The starting design was a 116-residue nanobody set against helices of a tubulin prefoldin subunit from Kickxellaceae. All structures and binding effects described here were predicted by a model, and experiments might show something different.

Target sequence: MADDGGAAQQTISIEDLPLAQLQNIKSQLEAEINELTGAFTQIKQAQAAFRECKRCIDALTPESQDKTVMVPLSNSLYVPGKIANVDSVVVDIGTGYYVEKSKKDAGAYYDRKIDYVQDNAKRIQETVEKKQASYCGLLEVMQHKISQQQQQQQQQQQHRAGTTPAASAA

Starting nanobody: QLQLVESGGGLVQAGGSLRLSCTASGSVANMGWFRQGPGKEREFVAVIFIFFDSTYYVDSVKGRFTISRDNAKNTLYLQMNSLKSEDTAVYYCAAQTAGSLSNWYWGKGTRVTVSS

Predicted starting complex, target first:
Amino acid sequence: MADDGGAAQQTISIEDLPLAQLQNIKSQLEAEINELTGAFTQIKQAQAAFRECKRCIDALTPESQDKTVMVPLSNSLYVPGKIANVDSVVVDIGTGYYVEKSKKDAGAYYDRKIDYVQDNAKRIQETVEKKQASYCGLLEVMQHKISQQQQQQQQQQQHRAGTTPAASAA
Amino acid sequence: QLQLVESGGGLVQAGGSLRLSCTASGSVANMGWFRQGPGKEREFVAVIFIFFDSTYYVDSVKGRFTISRDNAKNTLYLQMNSLKSEDTAVYYCAAQTAGSLSNWYWGKGTRVTVSS
């Protein structure tokens, strides 16, 4: 790095890297794949929440007017309530802000959120798939290098034993 | 400890087909197949990454081998078509568990012999 603007290192094939450096790259790929998989999971959980909100909006019909619902005052305490207006909802748009929207506008809002989250999830999945392909290629290269090192060490030991067997056998 | 049991190996004529199976005794994050031919090093063949249901194959088997999984049976399959003599090897099922992708667990292997 310090004596070369990085051009020679950036043109070096993964097959030419030392095994210790390959092990470091493998560990970094594993960590990156795990991190991105966790991010994907969080994004899919948010998408599921938006889909549930959309489902709830779609379930509001004229037949829902004046139906009794259980309204939570806390996690353990509910009171009965009635749906007074089936044509609008109050949407939590983030960071403590709530906005009244028509049923139509709230539906469109959640559709846009679902699509946006899906696009992000797709990009993460594509990145993970590229890293997984690199990981598999790395596994193949590392196994080849381990076998080469073992063969070279065995051949060197056989040559040393072959050049000094008279001292041992005698 | 995770156990992997392979089956389905045997003798088959060139151009033929064979299906390998591998059942895992516990939860796995990734499963795959490696093989070791006579006098050769163990080589990667195929893997399925279970979370995204994505697959990867070594170039020499693309289009001929298909890896798949039955989630209900926790069983991995390798469908091998258009078999060639160079596919002769002991095939090993391999798996990784969640939380540690640095360790592969191995089965005992199943022998596939392709005759001309």

With each chain numbered sequentially, the binder's Phe49 lay on target Gln132 and Cys136, Phe44 on Cys136, and Tyr56 on Ala133 and Cys136. Binder Phe51 covered target Thr37 and Phe40, while Phe52 met Phe40, Gln125 and Val128. Binder Ser54 and Gln96 hydrogen-bonded to target Gln132 and Tyr135, respectively, and binder Val58 and Leu101 rested on target Glu140 and Glu30. This design was the first reference, and each candidate was built on the best design so far.

## Candidate 1

Phe49Gln + Leu101Ile was predicted to weaken binding greatly. The candidate could not be placed reliably, so its contacts were unknown. A polar amide may replace the ring on target Gln132 and Cys136 poorly, though altered branching beside target Glu30 could also have mattered.

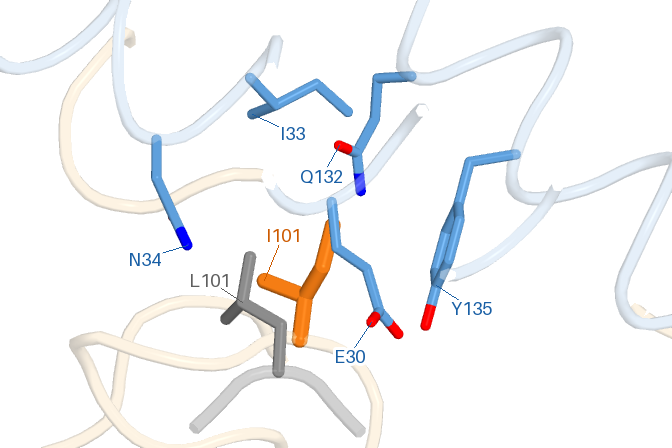
Leu101Ile near target Glu30, Ile33 and Tyr135, with the old side chain gray, the new one orange and target residues blue. The close-ups each come from a single predicted structure, whose polar contacts are dashed; some don't hold up in repeat predictions, and the text doesn't count them.

## Candidate 2

Predicted affinity fell sharply with Phe49Tyr + Ser102Gly, and again no dependable pose emerged. Binder Ser102 had only grazed target Lys26 and Glu30. Tyrosine kept the ring at 49 but added a hydroxyl, which may be hard to accommodate against target Gln132 and Cys136.

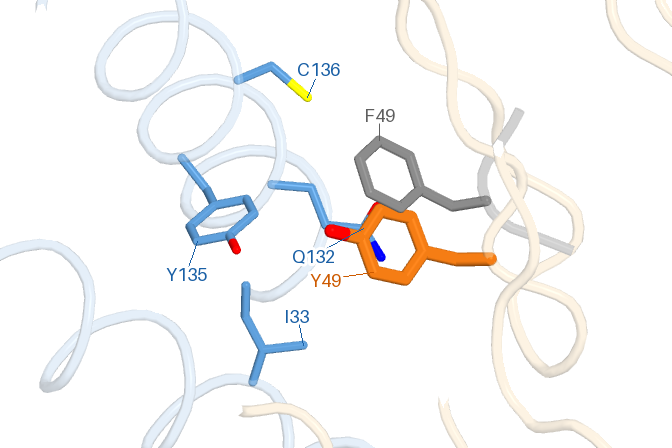
Phe49Tyr beside target Gln132, Tyr135 and Cys136.

## Candidate 3

Phe51Arg + Tyr56Phe was predicted to destabilize the complex severely, leaving its geometry uncertain. Arginine put a charge where a ring had covered target Thr37 and Phe40, while binder position 56 lost its hydroxyl. Either could have been costly.

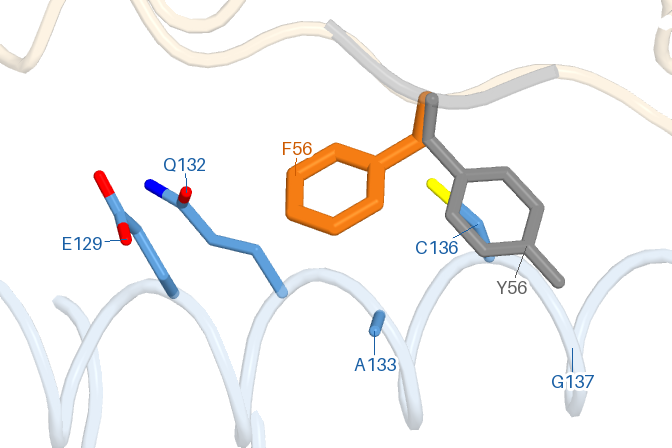
Tyr56Phe near target Gln132, Ala133 and Cys136.

## Candidate 4

With Tyr56Leu + Ser102Arg, the nanobody was predicted to bind much worse. No trustworthy arrangement was found. Leucine probably covered target Ala133 and Cys136 less well than a flat ring, but the bulky arginine's effect could not be separated.

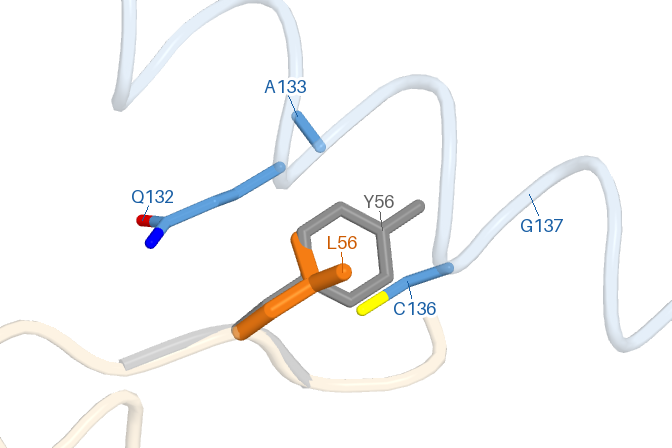
Tyr56Leu laid onto the reference pose, near target Gln132, Ala133 and Cys136.

## Candidate 5

Ala98Ser + Ser102Gly was predicted to improve binding and became the reference. Binder residue 98 had no persistent target contact before or after, and Gly102 skimmed target Lys26 and Glu30 as serine had. Binder Phe44 gained packing on target Glu140, but the mutated residues' own contacts did not explain the gain. Since Gly102 was tolerated here, Phe49Tyr became the likelier problem in candidate 2.

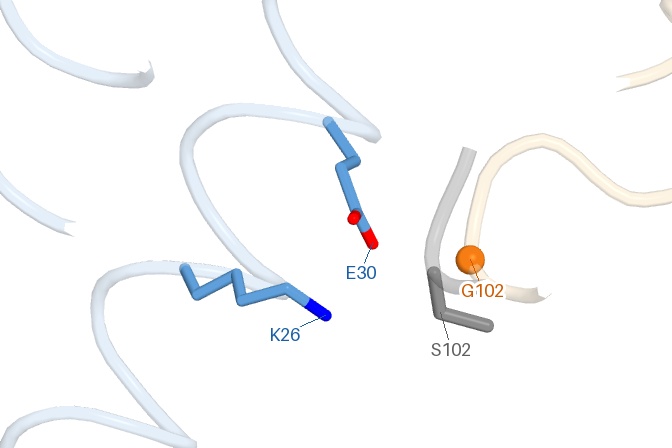
Ser102Gly beside target Lys26 and Glu30.

## Candidate 6

Phe52Tyr + Ser54Arg was predicted to impair binding. Tyr52 kept the old ring's contacts and added packing and a hydrogen bond to target Thr37. Arg54 exchanged serine's hydrogen bond to target Gln132 for packing and a salt bridge with Glu129. The new polar contacts may not have repaid the lost bond and the cost of shedding water.

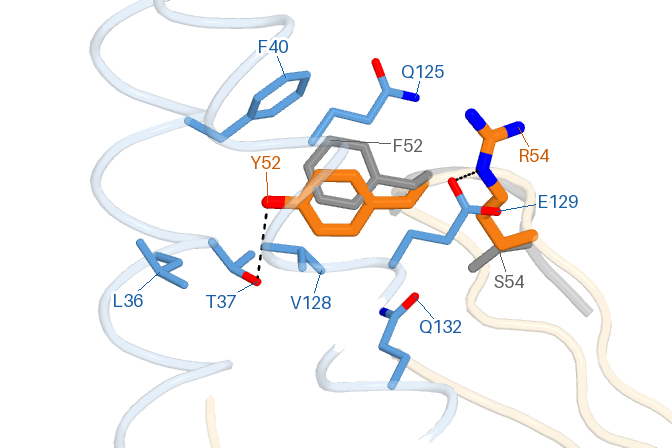
Phe52Tyr + Ser54Arg among target Thr37, Phe40, Glu129 and Gln132.

## Candidate 7

For Phe51Tyr + Tyr56His, predicted affinity decreased. Tyr51 kept target Thr37 but left Phe40, while His56 lay on target Gln132, Ala133 and Cys136. Binder Glu41 reached target Ile146 and Gln150, but binder Phe44 and Phe49 lost target Glu140 and Tyr135, respectively. Poorer aromatic packing may have outweighed the additions.

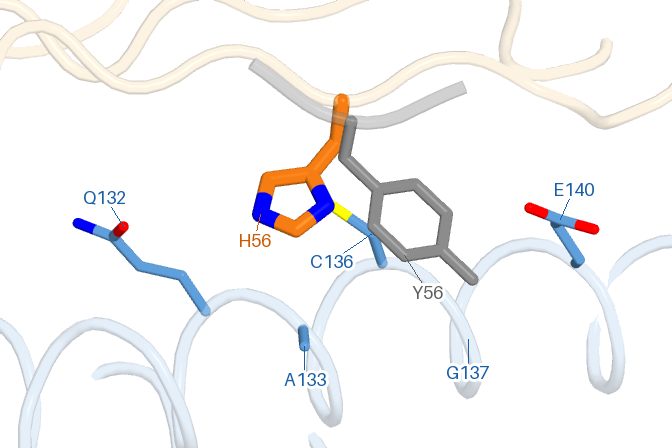
Tyr56His near target Gln132, Ala133 and Cys136.

## Candidate 8

Tyr56Trp + Gly102Lys was predicted to weaken binding drastically. Without a reliable pose, the cause remained open. Tryptophan may have been too large over target Ala133 and Cys136, or lysine may have disturbed a loop shape that glycine allowed.

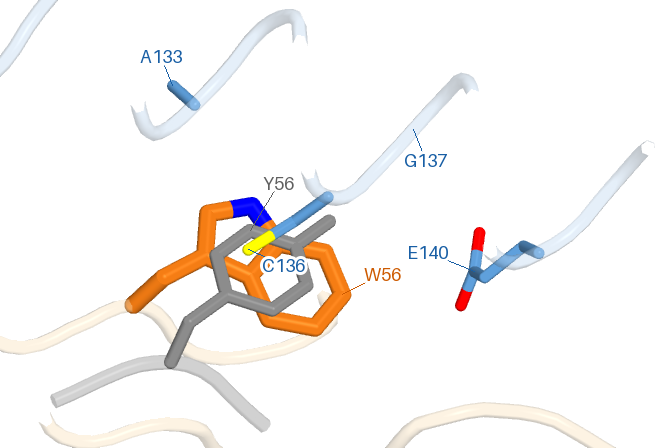
Tyr56Trp beside target Ala133, Cys136 and Glu140.

## Candidate 9

Phe52His + Leu101Glu brought a large decrease in predicted affinity, with no convincing placement. Histidine offered a smaller, more polar ring to target Phe40 and Val128. Binder Leu101 lay on target Asn34 in the reference, and a carboxylate there might have been repelled by nearby target Glu30.

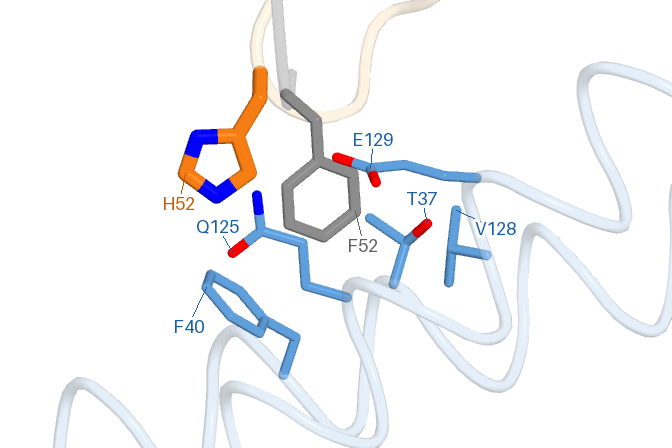
Phe52His near target Phe40, Gln125 and Val128.

## Candidate 10

Phe51Leu + Gly99Ser was predicted to stabilize the complex, and both mutations were carried forward. Leu51 kept target Phe40 and released Thr37, while Ser99 brushed target Asn34 and Thr37, where glycine had made no lasting contact.

Elsewhere, binder Glu41 gained packing and a hydrogen bond with target Gln150, and the backbone of binder Phe44 bonded to target Gln143. Phe44 left target Glu140, and binder Phe49 and Gln96 lost their contacts with target Tyr135. The nanobody seemed to have settled differently, though neither mutation alone could be credited.

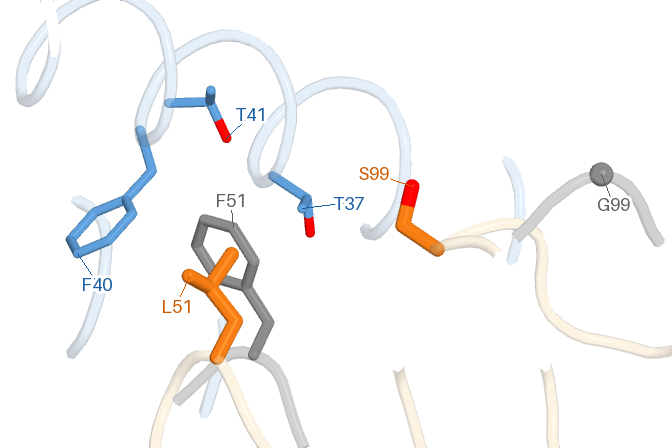
Phe51Leu + Gly99Ser with target Thr37, Phe40 and Thr41.

## Candidate 11

Phe49Asn + Phe52Asn was predicted to bind far worse than the new reference and could not be positioned with confidence. Small amides presumably could not replace the rings that had covered target Gln132 and Cys136 and the patch around Phe40 and Val128.

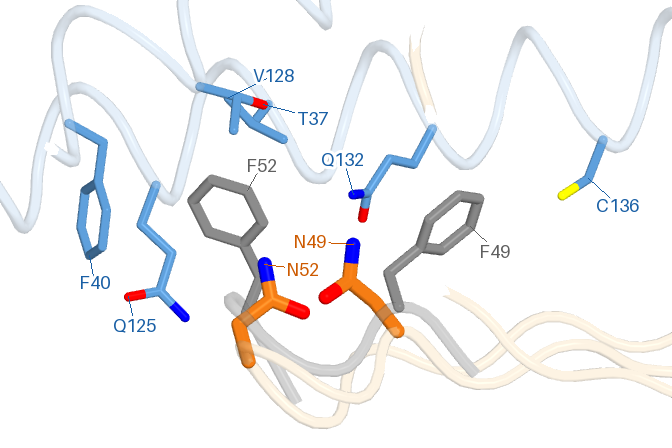
Phe49Asn + Phe52Asn laid onto the reference pose, near target Phe40, Val128, Gln132 and Cys136.

## Candidate 12

Ser54Gly + Ser100Ala was predicted to impair binding severely. Binder position 54 lost its hydrogen bond to target Gln132, and position 100 its light touch on target Asn34. Hydrogen bonds that the reference made from binder Tyr56 to Gln132, and from the Phe52 backbone to target Gln125, also disappeared. This suggested that Ser54 helps organize a polar network.

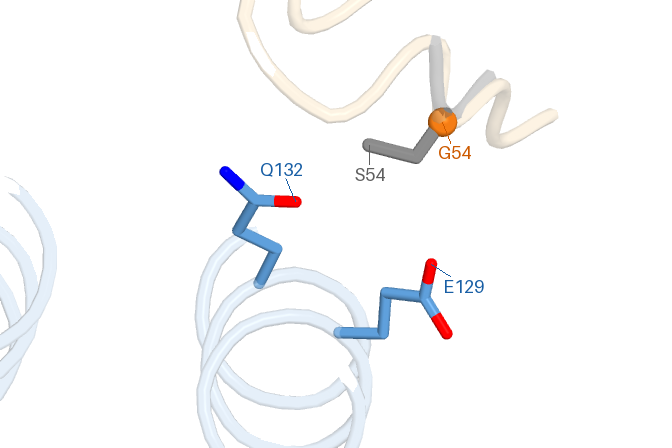
Ser54Gly beside target Glu129 and Gln132.

## Candidate 13

Predicted affinity dropped steeply with Tyr56Leu + Ser100His. Leu56 still touched target Gln132 and Ala133, but lost Cys136 and tyrosine's hydrogen bonds to Gln132 and the Glu129 backbone. The binder's links to target Gln143 and Gln150 went too. New packing by His100 on target Asn34 and Thr37, and by binder Phe44 on target Glu140, apparently could not compensate.

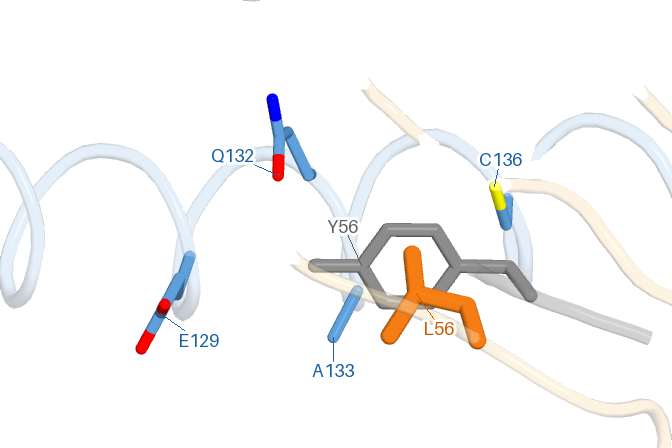
Tyr56Leu with target Glu129, Gln132, Ala133 and Cys136.

## Candidate 14

Phe49Ile + Tyr56Ser was predicted to destabilize the complex greatly, and its pose was unresolved. Removing both rings probably left target Gln132 and Cys136 poorly covered, and serine was likely too short to reproduce tyrosine's hydrogen bonds.

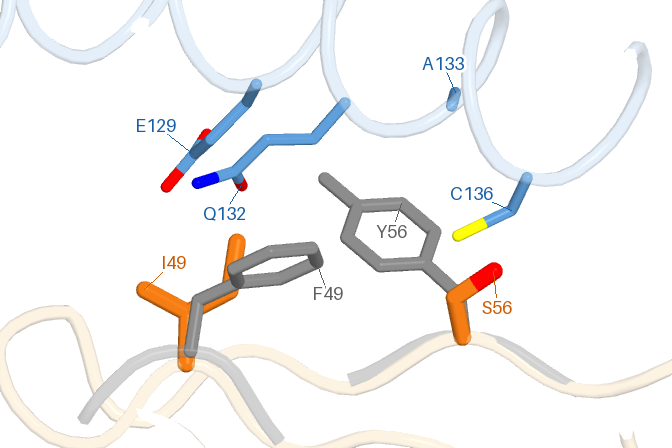
Phe49Ile + Tyr56Ser laid onto the reference pose, near target Glu129, Gln132 and Cys136.

## Candidate 15

With Phe52Val + Ser54Lys, binding was predicted to be much weaker. Val52 retained only target Gln125, losing Thr37, Phe40 and Val128. Lys54 lay against target Glu129 instead of bonding to Gln132, and binder Tyr56 lost its Gln132 bond as well. Binder Leu101 moved from target Glu30 and Ile33 to Asn34. Both the lost hydrophobic cover and the broken hydrogen bonds plausibly contributed.

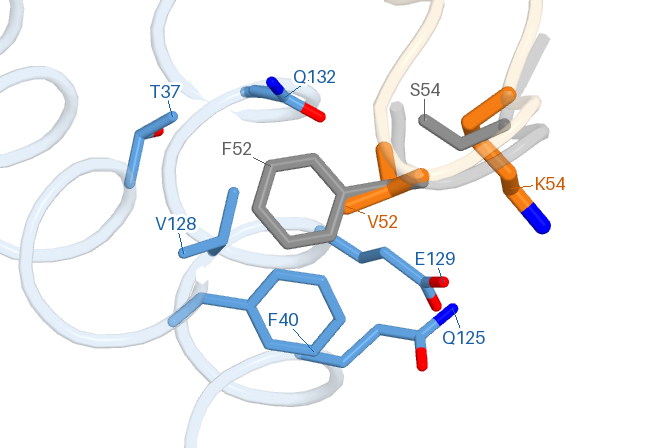
Phe52Val + Ser54Lys among target Phe40, Gln125, Glu129 and Gln132.

## Candidate 16

Thr55Ile + Gln96Asn was predicted to strengthen binding and became the reference. Neither position held a steady target contact before or after, and binder Glu41 lost its packing on target Gln150 while keeping the hydrogen bond. The contacts did not explain the improvement, although an effect on the nanobody's own conformation was possible.

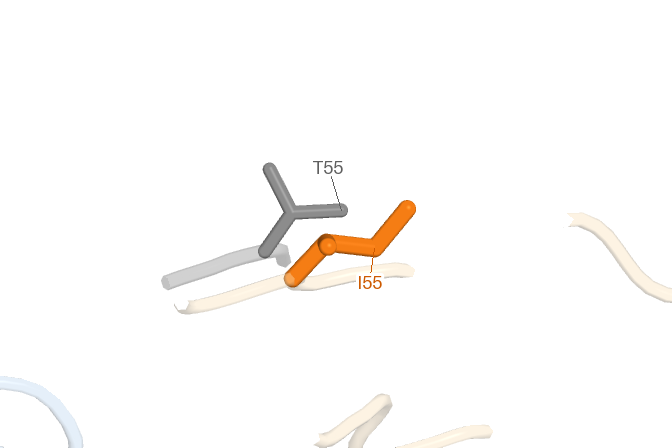
Thr55Ile, with no target residue close enough to be drawn.

## The final design

Candidate 16 was the best overall, carrying Phe51Leu + Thr55Ile + Gln96Asn + Ala98Ser + Gly99Ser + Ser102Gly. It was predicted to bind far better than the start, with a confidently modelled interface.

Final nanobody: QLQLVESGGGLVQAGGSLRLSCTASGSVANMGWFRQGPGKEREFVAVIFILFDSIYYVDSVKGRFTISRDNAKNTLYLQMNSLKSEDTAVYYCAANTSSSLGNWYWGKGTRVTVSS

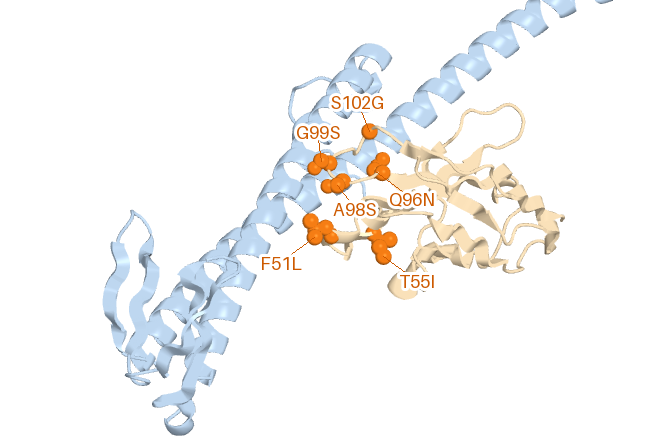
The final complex, with the target pale blue, the binder pale orange and side chains that differ from the start as orange spheres.

## What the target wants

The predictions favored an aromatic core on the binder: Phe44 on target Cys136 and Leu139, Phe49 on Gln132, and Phe52 across Thr37, Phe40, Gln125 and Val128. They also favored a small hydroxyl side chain at binder position 54 and tyrosine at 56, both hydrogen-bonded to target Gln132, with the tyrosine ring covering Ala133 and Cys136.

Around this core, leucine sufficed at binder position 51 against target Phe40, and suited 101 against target Glu30, Ile33 and Tyr135. Binder Glu41 reached target Ile146 and Gln150, while binder Val58 and Asp59 lay on target Glu140, the aspartate leaving an untested pairing of like charges.

Every candidate that altered binder position 49, 52, 54, 56 or 101 was predicted to bind worse, although paired mutations blurred individual blame. The predictions argued against shrinking those rings, making them more polar, or putting a long cation at 54, even for a salt bridge. They favored modest changes around an intact core, with small residues at 98, 99 and 102.